Designing a nanobody against Stegomyia AAEL012067-PA

The target is AAEL012067-PA from Stegomyia, possibly just one domain of it: MSRLIQVTALECYECFGVNECNGEQKDHTVQCEDTIAQAVFGQISSLFYPTLQDSLVRNGKFQCSSFRFTRQGEVNASILIRGCMFETREELCRIQASPANFGVLNCHACRSNRCNGSAAFGWNVLLVMASLVASLWMAK

The starting binder is a 115-residue nanobody: EVQLVESGGGLVQTGDSLRLSCAASGSTFNIFMMAWFRQAPGKQRELVARVLFNGSTRYADFAKVRFTISRDTAKQTVYLQMSSLRPEDTAVYYCAVLQNLETYWGQGTQVTVSS

Backbone model:
Amino acid sequence: MSRLIQVTALECYECFGVNECNGEQKDHTVQCEDTIAQAVFGQISSLFYPTLQDSLVRNGKFQCSSFRFTRQGEVNASILIRGCMFETREELCRIQASPANFGVLNCHACRSNRCNGSAAFGWNVLLVMASLVASLWMAK
Amino acid sequence: EVQLVESGGGLVQTGDSLRLSCAASGSTFNIFMMAWFRQAPGKQRELVARVLFNGSTRYADFAKVRFTISRDTAKQTVYLQMSSLRPEDTAVYYCAVLQNLETYWGQGTQVTVSS
Repeated sequence: MSRLIQVTALECYECFGVNECNGEQKDHTVQCEDTIAQAVFGQISSLFYPTLQDSLVRNGKFQCSSFRFTRQGEVNASILIRGCMFETREELCRIQASPANFGVLNCHACRSNRCNGSAAFGWNVLLVMASLVASLWMAK
Repeated sequence: EVQLVESGGGLVQTGDSLRLSCAASGSTFNIFMMAWFRQAPGKQRELVARVLFNGSTRYADFAKVRFTISRDTAKQTVYLQMSSLRPEDTAVYYCAVLQNLETYWGQGTQVTVSS
């Protein structure tokens, strides 16, 4: 009788890679827990967020996330991931991404069930530092 | 950098079983996911099953009962055991590996199920 009240874990879409995320399994969901969030964290931190470990808050709470990376000169994303992520001290998508691999990283994070679907990219875009010219031209 | 070698396809009859194998070689460090996809004529490539580095699996609805994915981490080999095959399972089956957020594909192996 250790658990008399059902605790509803956050439910997120989960997919790894463009083929799973754009295929018939794109609407598959999971309930968030540490091992699921660790999988997403391990994948995105090594390539895009070298300091993300320093921002994690491991308090048993999670957020849904979606990451899409398009290489410079390409129209289709080469990297797509959706899944649970640990909570973060600052907003996940405001954390500065690494400028590696010359492209655009789109990040979306949210805290309601199934909020990280394909139509739900946020406008908190961390720009790749290798080149950004549009804002300079508009400021003239 | 990873190379994939698929085997085990062929022509079988309805109700037969077949086991596909895919061995990864080359730079196999930190393989996150190994998977099987299939593509029937005139259709888009679709996930059959995948297995993560931690053993977690997922199956397409059509595969949940009849197919089993497994992986041998020491050999970096993924298997797909297919049973109770139907003509609808006729397709080219592709092995895929997700490593460092990039997908690598095998050459594909044809599975043909006659009625």

The site combines an acidic, polar stretch of the target (E14, E20, Q25, H28) with an aromatic ring, F16, and a hydrophobic patch (L47, F48, F69, I79) near R71. The binder brings CDR2 to the polar stretch and CDR3 to the patch, while all three CDRs approach F16. Numbering runs sequentially along each chain, without an antibody scheme.

The structures here are computed, not measured, so every effect on binding is a prediction. Each candidate mutates the baseline, the best design so far, and is compared with it.

1. What does R50N/L52F do in CDR2? Computed binding goes down sharply. In the baseline, binder R50 forms salt bridges with target E14 and E20, and L52 rests against target F16. The candidate has no reliable pose. Asparagine is short and neutral, and phenylalanine may crowd F16, so either mutation could be responsible.

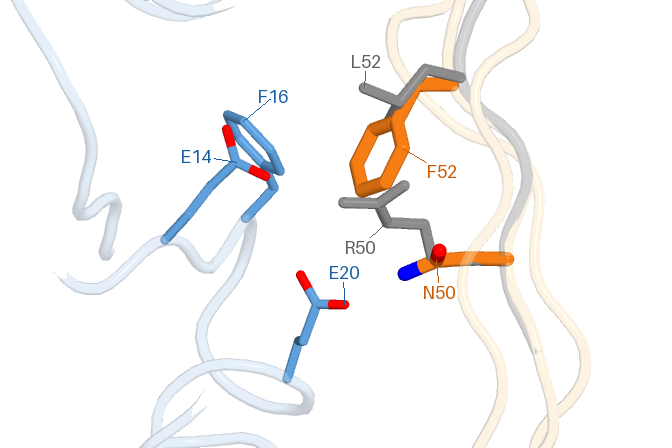
R50N/L52F is laid onto the earlier pose near target E14, F16 and E20, with old side chains gray, new ones orange and target residues blue. The close-ups each come from a single predicted structure, whose polar contacts are dashed; some don't hold up in repeat predictions, and the text doesn't count them.

2. How does F32Y fare in CDR1? It is predicted to diminish binding greatly. Binder F32 lies against target F16, A39 and Q43, and with tyrosine there the complex cannot be modeled with confidence. The only addition is a hydroxyl, which suggests a snug site with little room for an extra polar group.

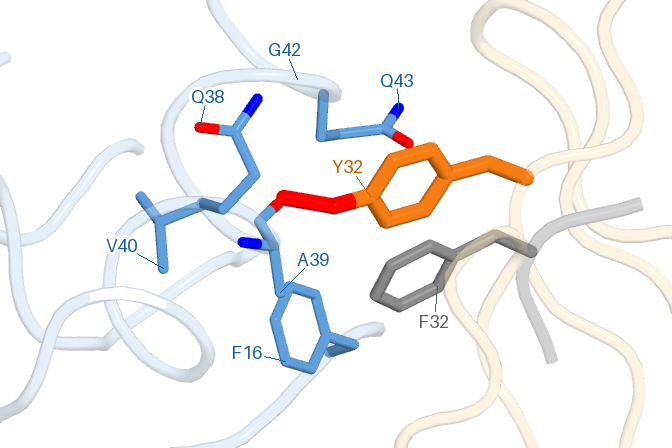
F32Y is shown with target F16, A39 and Q43.

3. What about isoleucine in both CDR1 and CDR3, F32I/L101I? The calculation strongly disfavors it. Binder F32 loses its ring, and L101, which touches target Q43, L47 and I79, becomes branched close to the backbone. No dependable pose emerges. Both positions stay hydrophobic, so shape probably matters at one or both.

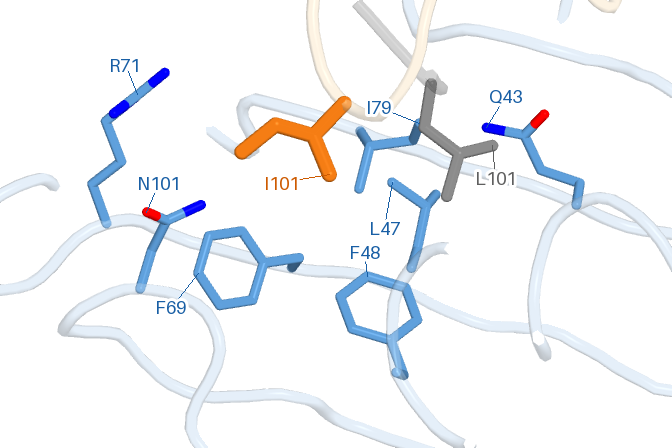
L101I is shown with target Q43, L47 and I79.

4. How does the binder respond to M33F/Y59Q? The pair is predicted to be damaging. Binder M33 in CDR1 only grazes target F16, and Y59 in CDR2 only grazes Q25. The candidate's pose is uncertain, and such faint contacts do not explain the loss.

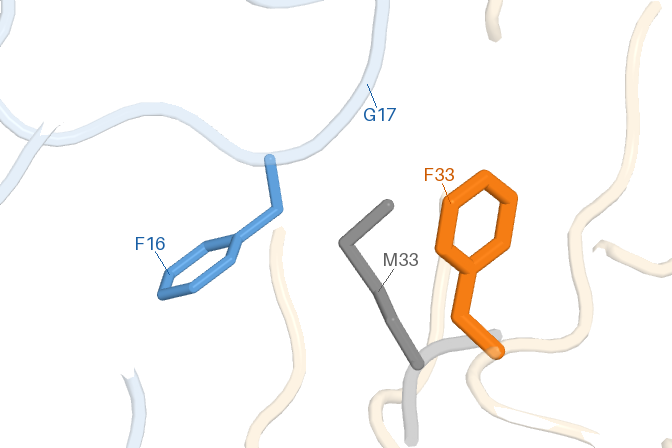
M33F is shown beside target F16 and G17.

5. What happens with F32Y/L101K? Computed binding falls steeply, and no trustworthy pose is found. Lysine puts a charge where binder L101 meets target L47 and I79, which could be costly. But F32Y causes a large drop by itself, so this says little about the lysine.

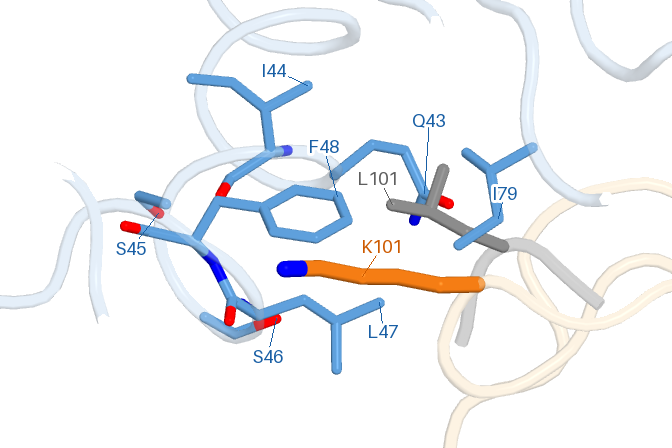
L101K is laid onto the earlier pose near target Q43, L47 and I79.

6. Does Q99L in CDR3 make a difference? It is predicted to boost binding. Neither glutamine nor leucine holds a steady contact with the target, but the neighboring binder N100 now settles against target L47. The effect is probably indirect, perhaps through the shape of the loop. Q99L enters the baseline.

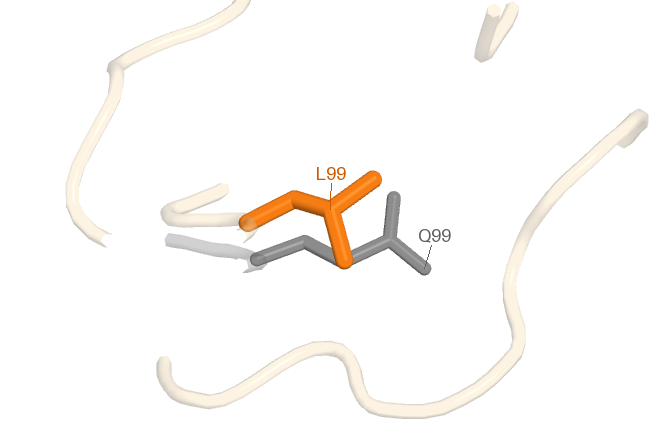
Q99L is shown with no target residue close enough to draw.

7. What comes of R58S in CDR2? It is predicted to be very damaging. Binder R58 forms salt bridges with target E14 and E20, hydrogen-bonds to the E14 backbone and to H28, and leans on Q25 and H28. The serine candidate cannot be placed reliably. So short a side chain presumably leaves this surface uncovered.

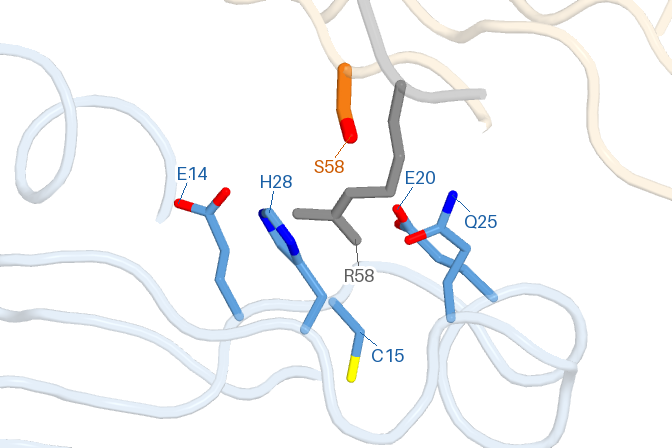
R58S is shown with target E14, E20, Q25 and H28.

8. Where does N100G/E102D take CDR3? Computed binding goes up. Binder G100 only brushes target L47, which N100 lay against, while D102 keeps the salt bridge to target R71. Nearby, binder L101 trades target Q43 and I81 for F48 and F69, and L98 trades G17 for I79. A flexible glycine and a shorter acid may together seat the loop better on the hydrophobic patch. Both mutations carry forward.

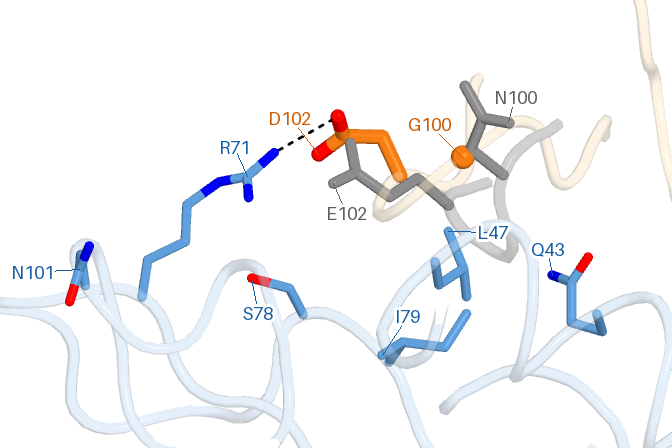
N100G/E102D is shown with target L47, R71 and I79.

9. How does F32P/L101I compare? It is predicted to diminish binding severely. In this baseline, binder F32 contacts target F16 and Q43, and L101 contacts L47, F48 and F69. The candidate yields no credible pose. Proline removes the aromatic ring and constrains the CDR1 backbone, though isoleucine may contribute to the loss.

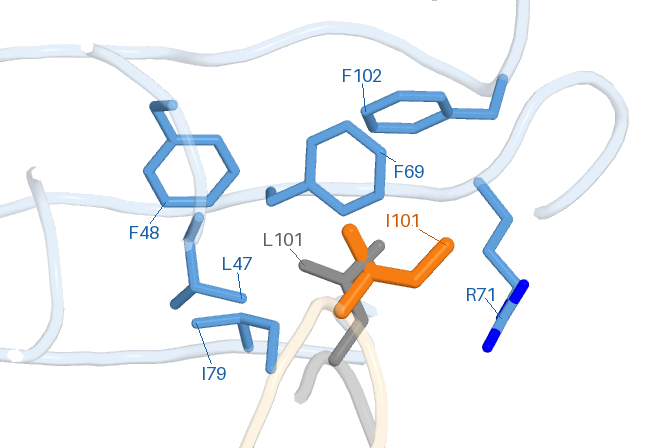
L101I is shown with target L47, F48 and F69.

10. What is the effect of F32S/L101V? Computed binding goes far down. Binder S32 loses target F16 and scarcely reaches Q43. V101 keeps target F69 and meets I79, but gives up L47 and F48. Binder L98 also leaves F16, although R50 moves against it. The smaller side chains appear to leave both hydrophobic surfaces poorly covered.

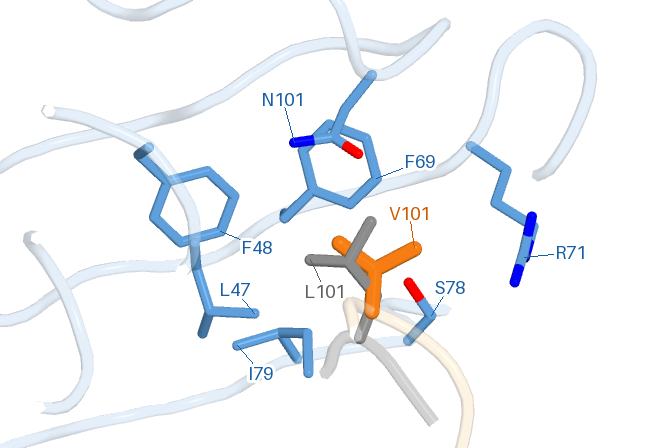
L101V is shown with target L47, F48, F69 and I79.

11. And F32Y/F53M? The calculation disfavors it heavily, and the pose is unreliable. Methionine replaces a CDR2 ring that rests on target A39, while tyrosine again adds a hydroxyl near target F16 and Q43. Given the earlier drop with F32Y alone, the effect of F53M remains open.

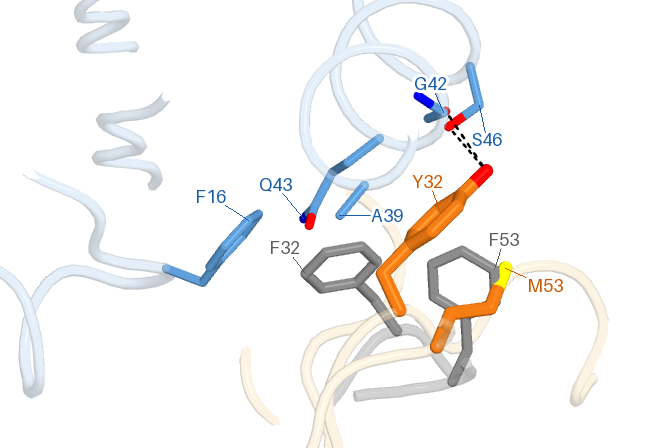
F32Y/F53M is shown with target F16, A39 and Q43.

12. What does R58Y/L98I/T103E bring? The combination is predicted to be advantageous. Binder Y58 gives up arginine's salt bridges and hydrogen bonds but lies against target Q25 and H28. I98 keeps target F16 and I79. Where T103 hardly reached target N19, E103 hydrogen-bonds to it and to the V18 backbone, and contacts G17 and V18. Binder R50 also closes in on target F16 and E20, and the binder's L47 on E20. The new hydrogen bonds may help, but no mutation is tested alone. All three join the baseline.

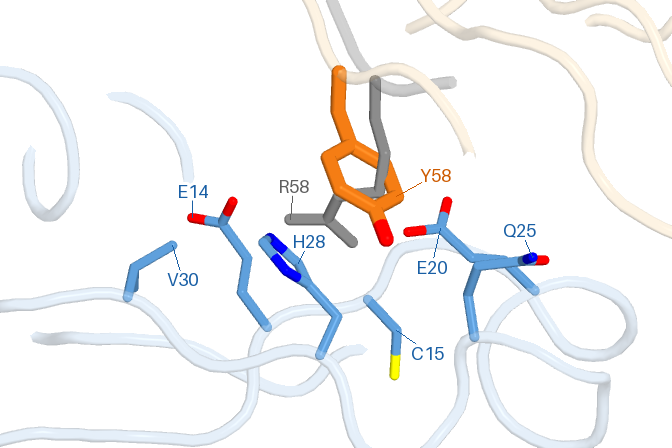
R58Y is shown with target E14, E20, Q25 and H28.

13. How does N54D/L101R turn out? Computed binding goes down. Binder N54 in CDR2 skims target T35 and A39, whereas D54 has no lasting contact. R101 retains leucine's contacts with target L47, F48 and F69 and the backbone hydrogen bond to S78, and adds a hydrogen bond to the L47 backbone. Binder E46 and A60 also reach target E24 and Q25, respectively. The contacts do not account for the decline, though placing a charge on a hydrophobic patch may carry a cost.

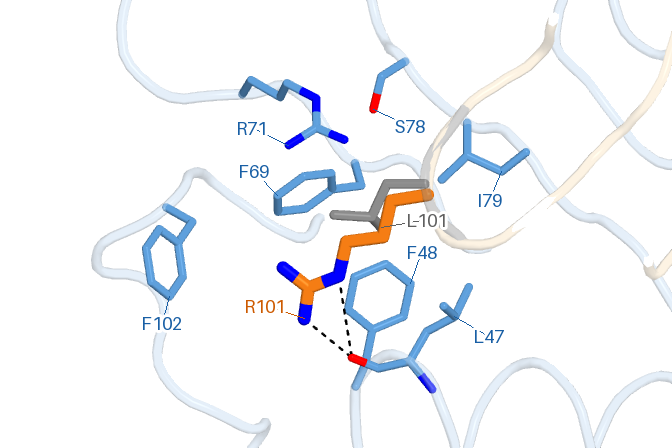
L101R is shown with target L47, F48, F69 and S78.

14. What follows from F32K/F53Y/I98D, spread over all three CDRs? It is predicted to be highly damaging. Binder F32 and I98 both contact target F16, and both become charged, while F53 gains a hydroxyl near target A39. The model finds no convincing pose. Losing the nonpolar cover around F16 is a plausible cause, but the mutations cannot be separated.

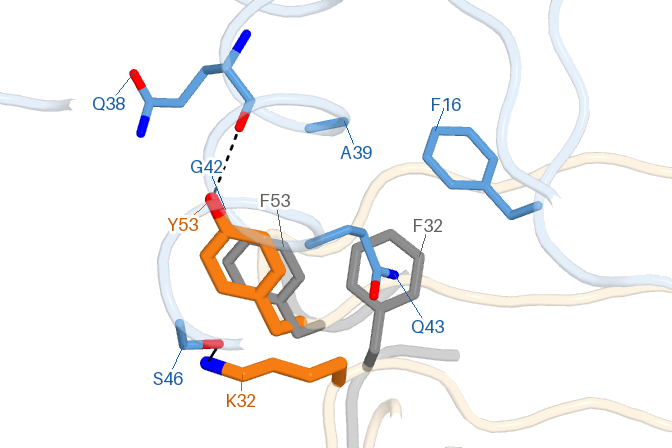
F32K/F53Y is shown with target F16, A39 and Q43.

15. What does S56R/Y58H do to CDR2? It is predicted to boost binding. Binder S56 has no steady partner, whereas R56 forms a salt bridge with target E14 and lies along I36. H58 stays against target H28 and hydrogen-bonds to it and to Q25, where tyrosine made only packing contacts. Both changes seem suited to this acidic, polar surface, and they enter the baseline together.

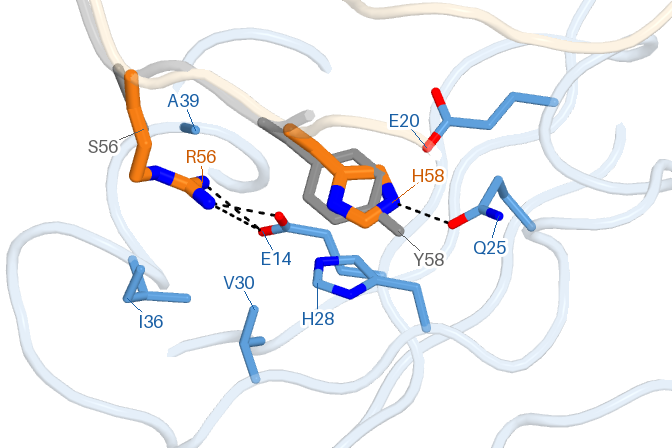
S56R/Y58H is shown with target E14, Q25, H28 and I36.

16. How does R50Y play out in CDR2? The calculation strongly disfavors it. Binder R50 pairs with target E14 and E20 and lies against F16. With tyrosine, the pose becomes uncertain. A bulky side chain is evidently not enough: as with R50N, the likely problem is the missing positive charge beside the glutamates.

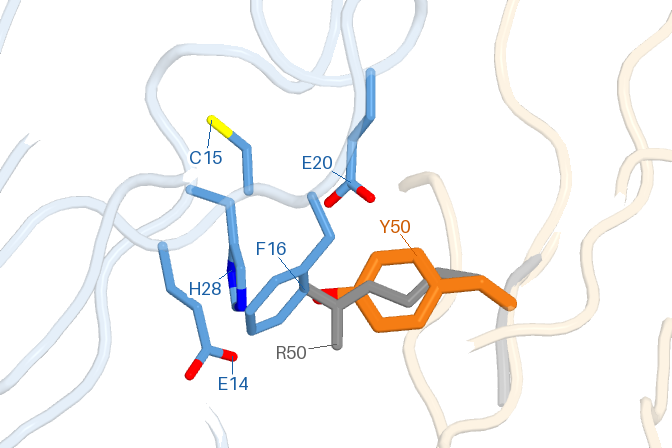
R50Y is laid onto the earlier pose near target E14, F16 and E20.

The best design is candidate 15, which differs from the start by S56R/R58H/L98I/Q99L/N100G/E102D/T103E. Its predicted binding is far better than the start's, and its interface is modeled with confidence.

Its sequence is: EVQLVESGGGLVQTGDSLRLSCAASGSTFNIFMMAWFRQAPGKQRELVARVLFNGRTHYADFAKVRFTISRDTAKQTVYLQMSSLRPEDTAVYYCAVILGLDEYWGQGTQVTVSS

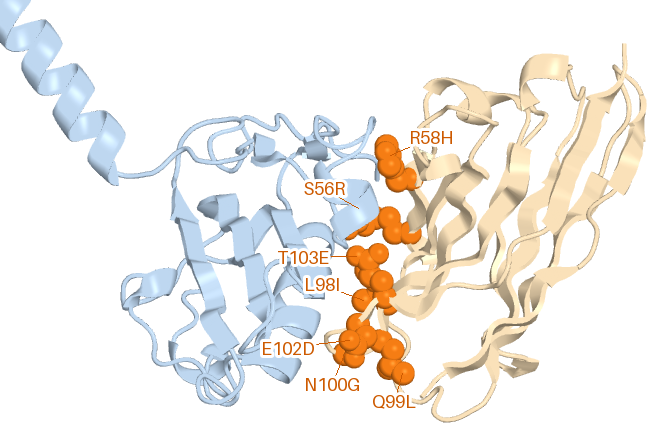
The final complex is shown with the target pale blue, the binder pale orange and the side chains that differ from the start as orange spheres.

Around target F16, the predictions favor nonpolar cover from binder F32, L52 and I98. Every candidate that replaces F32 fares much worse, even when it only adds a hydroxyl. Facing target E14 and E20, they favor positive charge, with arginine at binder position 50 and, as part of a double mutation, at 56. Position 58 seems to need enough size to reach target Q25 and H28: arginine, tyrosine and histidine all appear in baselines, while serine is strongly disfavored.

In CDR3, the predictions favor L101 on the patch of target L47, F48 and F69, although its replacements are only tested alongside other mutations. They also favor leucine at binder position 99 and, in combinations, glycine at 100, aspartate at 102 facing target R71, and glutamate at 103 hydrogen-bonding to target V18 and N19. The changes to avoid, by these calculations, are removing the charge at binder position 50, altering the ring at 32, shrinking 58 to serine and, less certainly, putting small or charged side chains against the target's hydrophobic surfaces.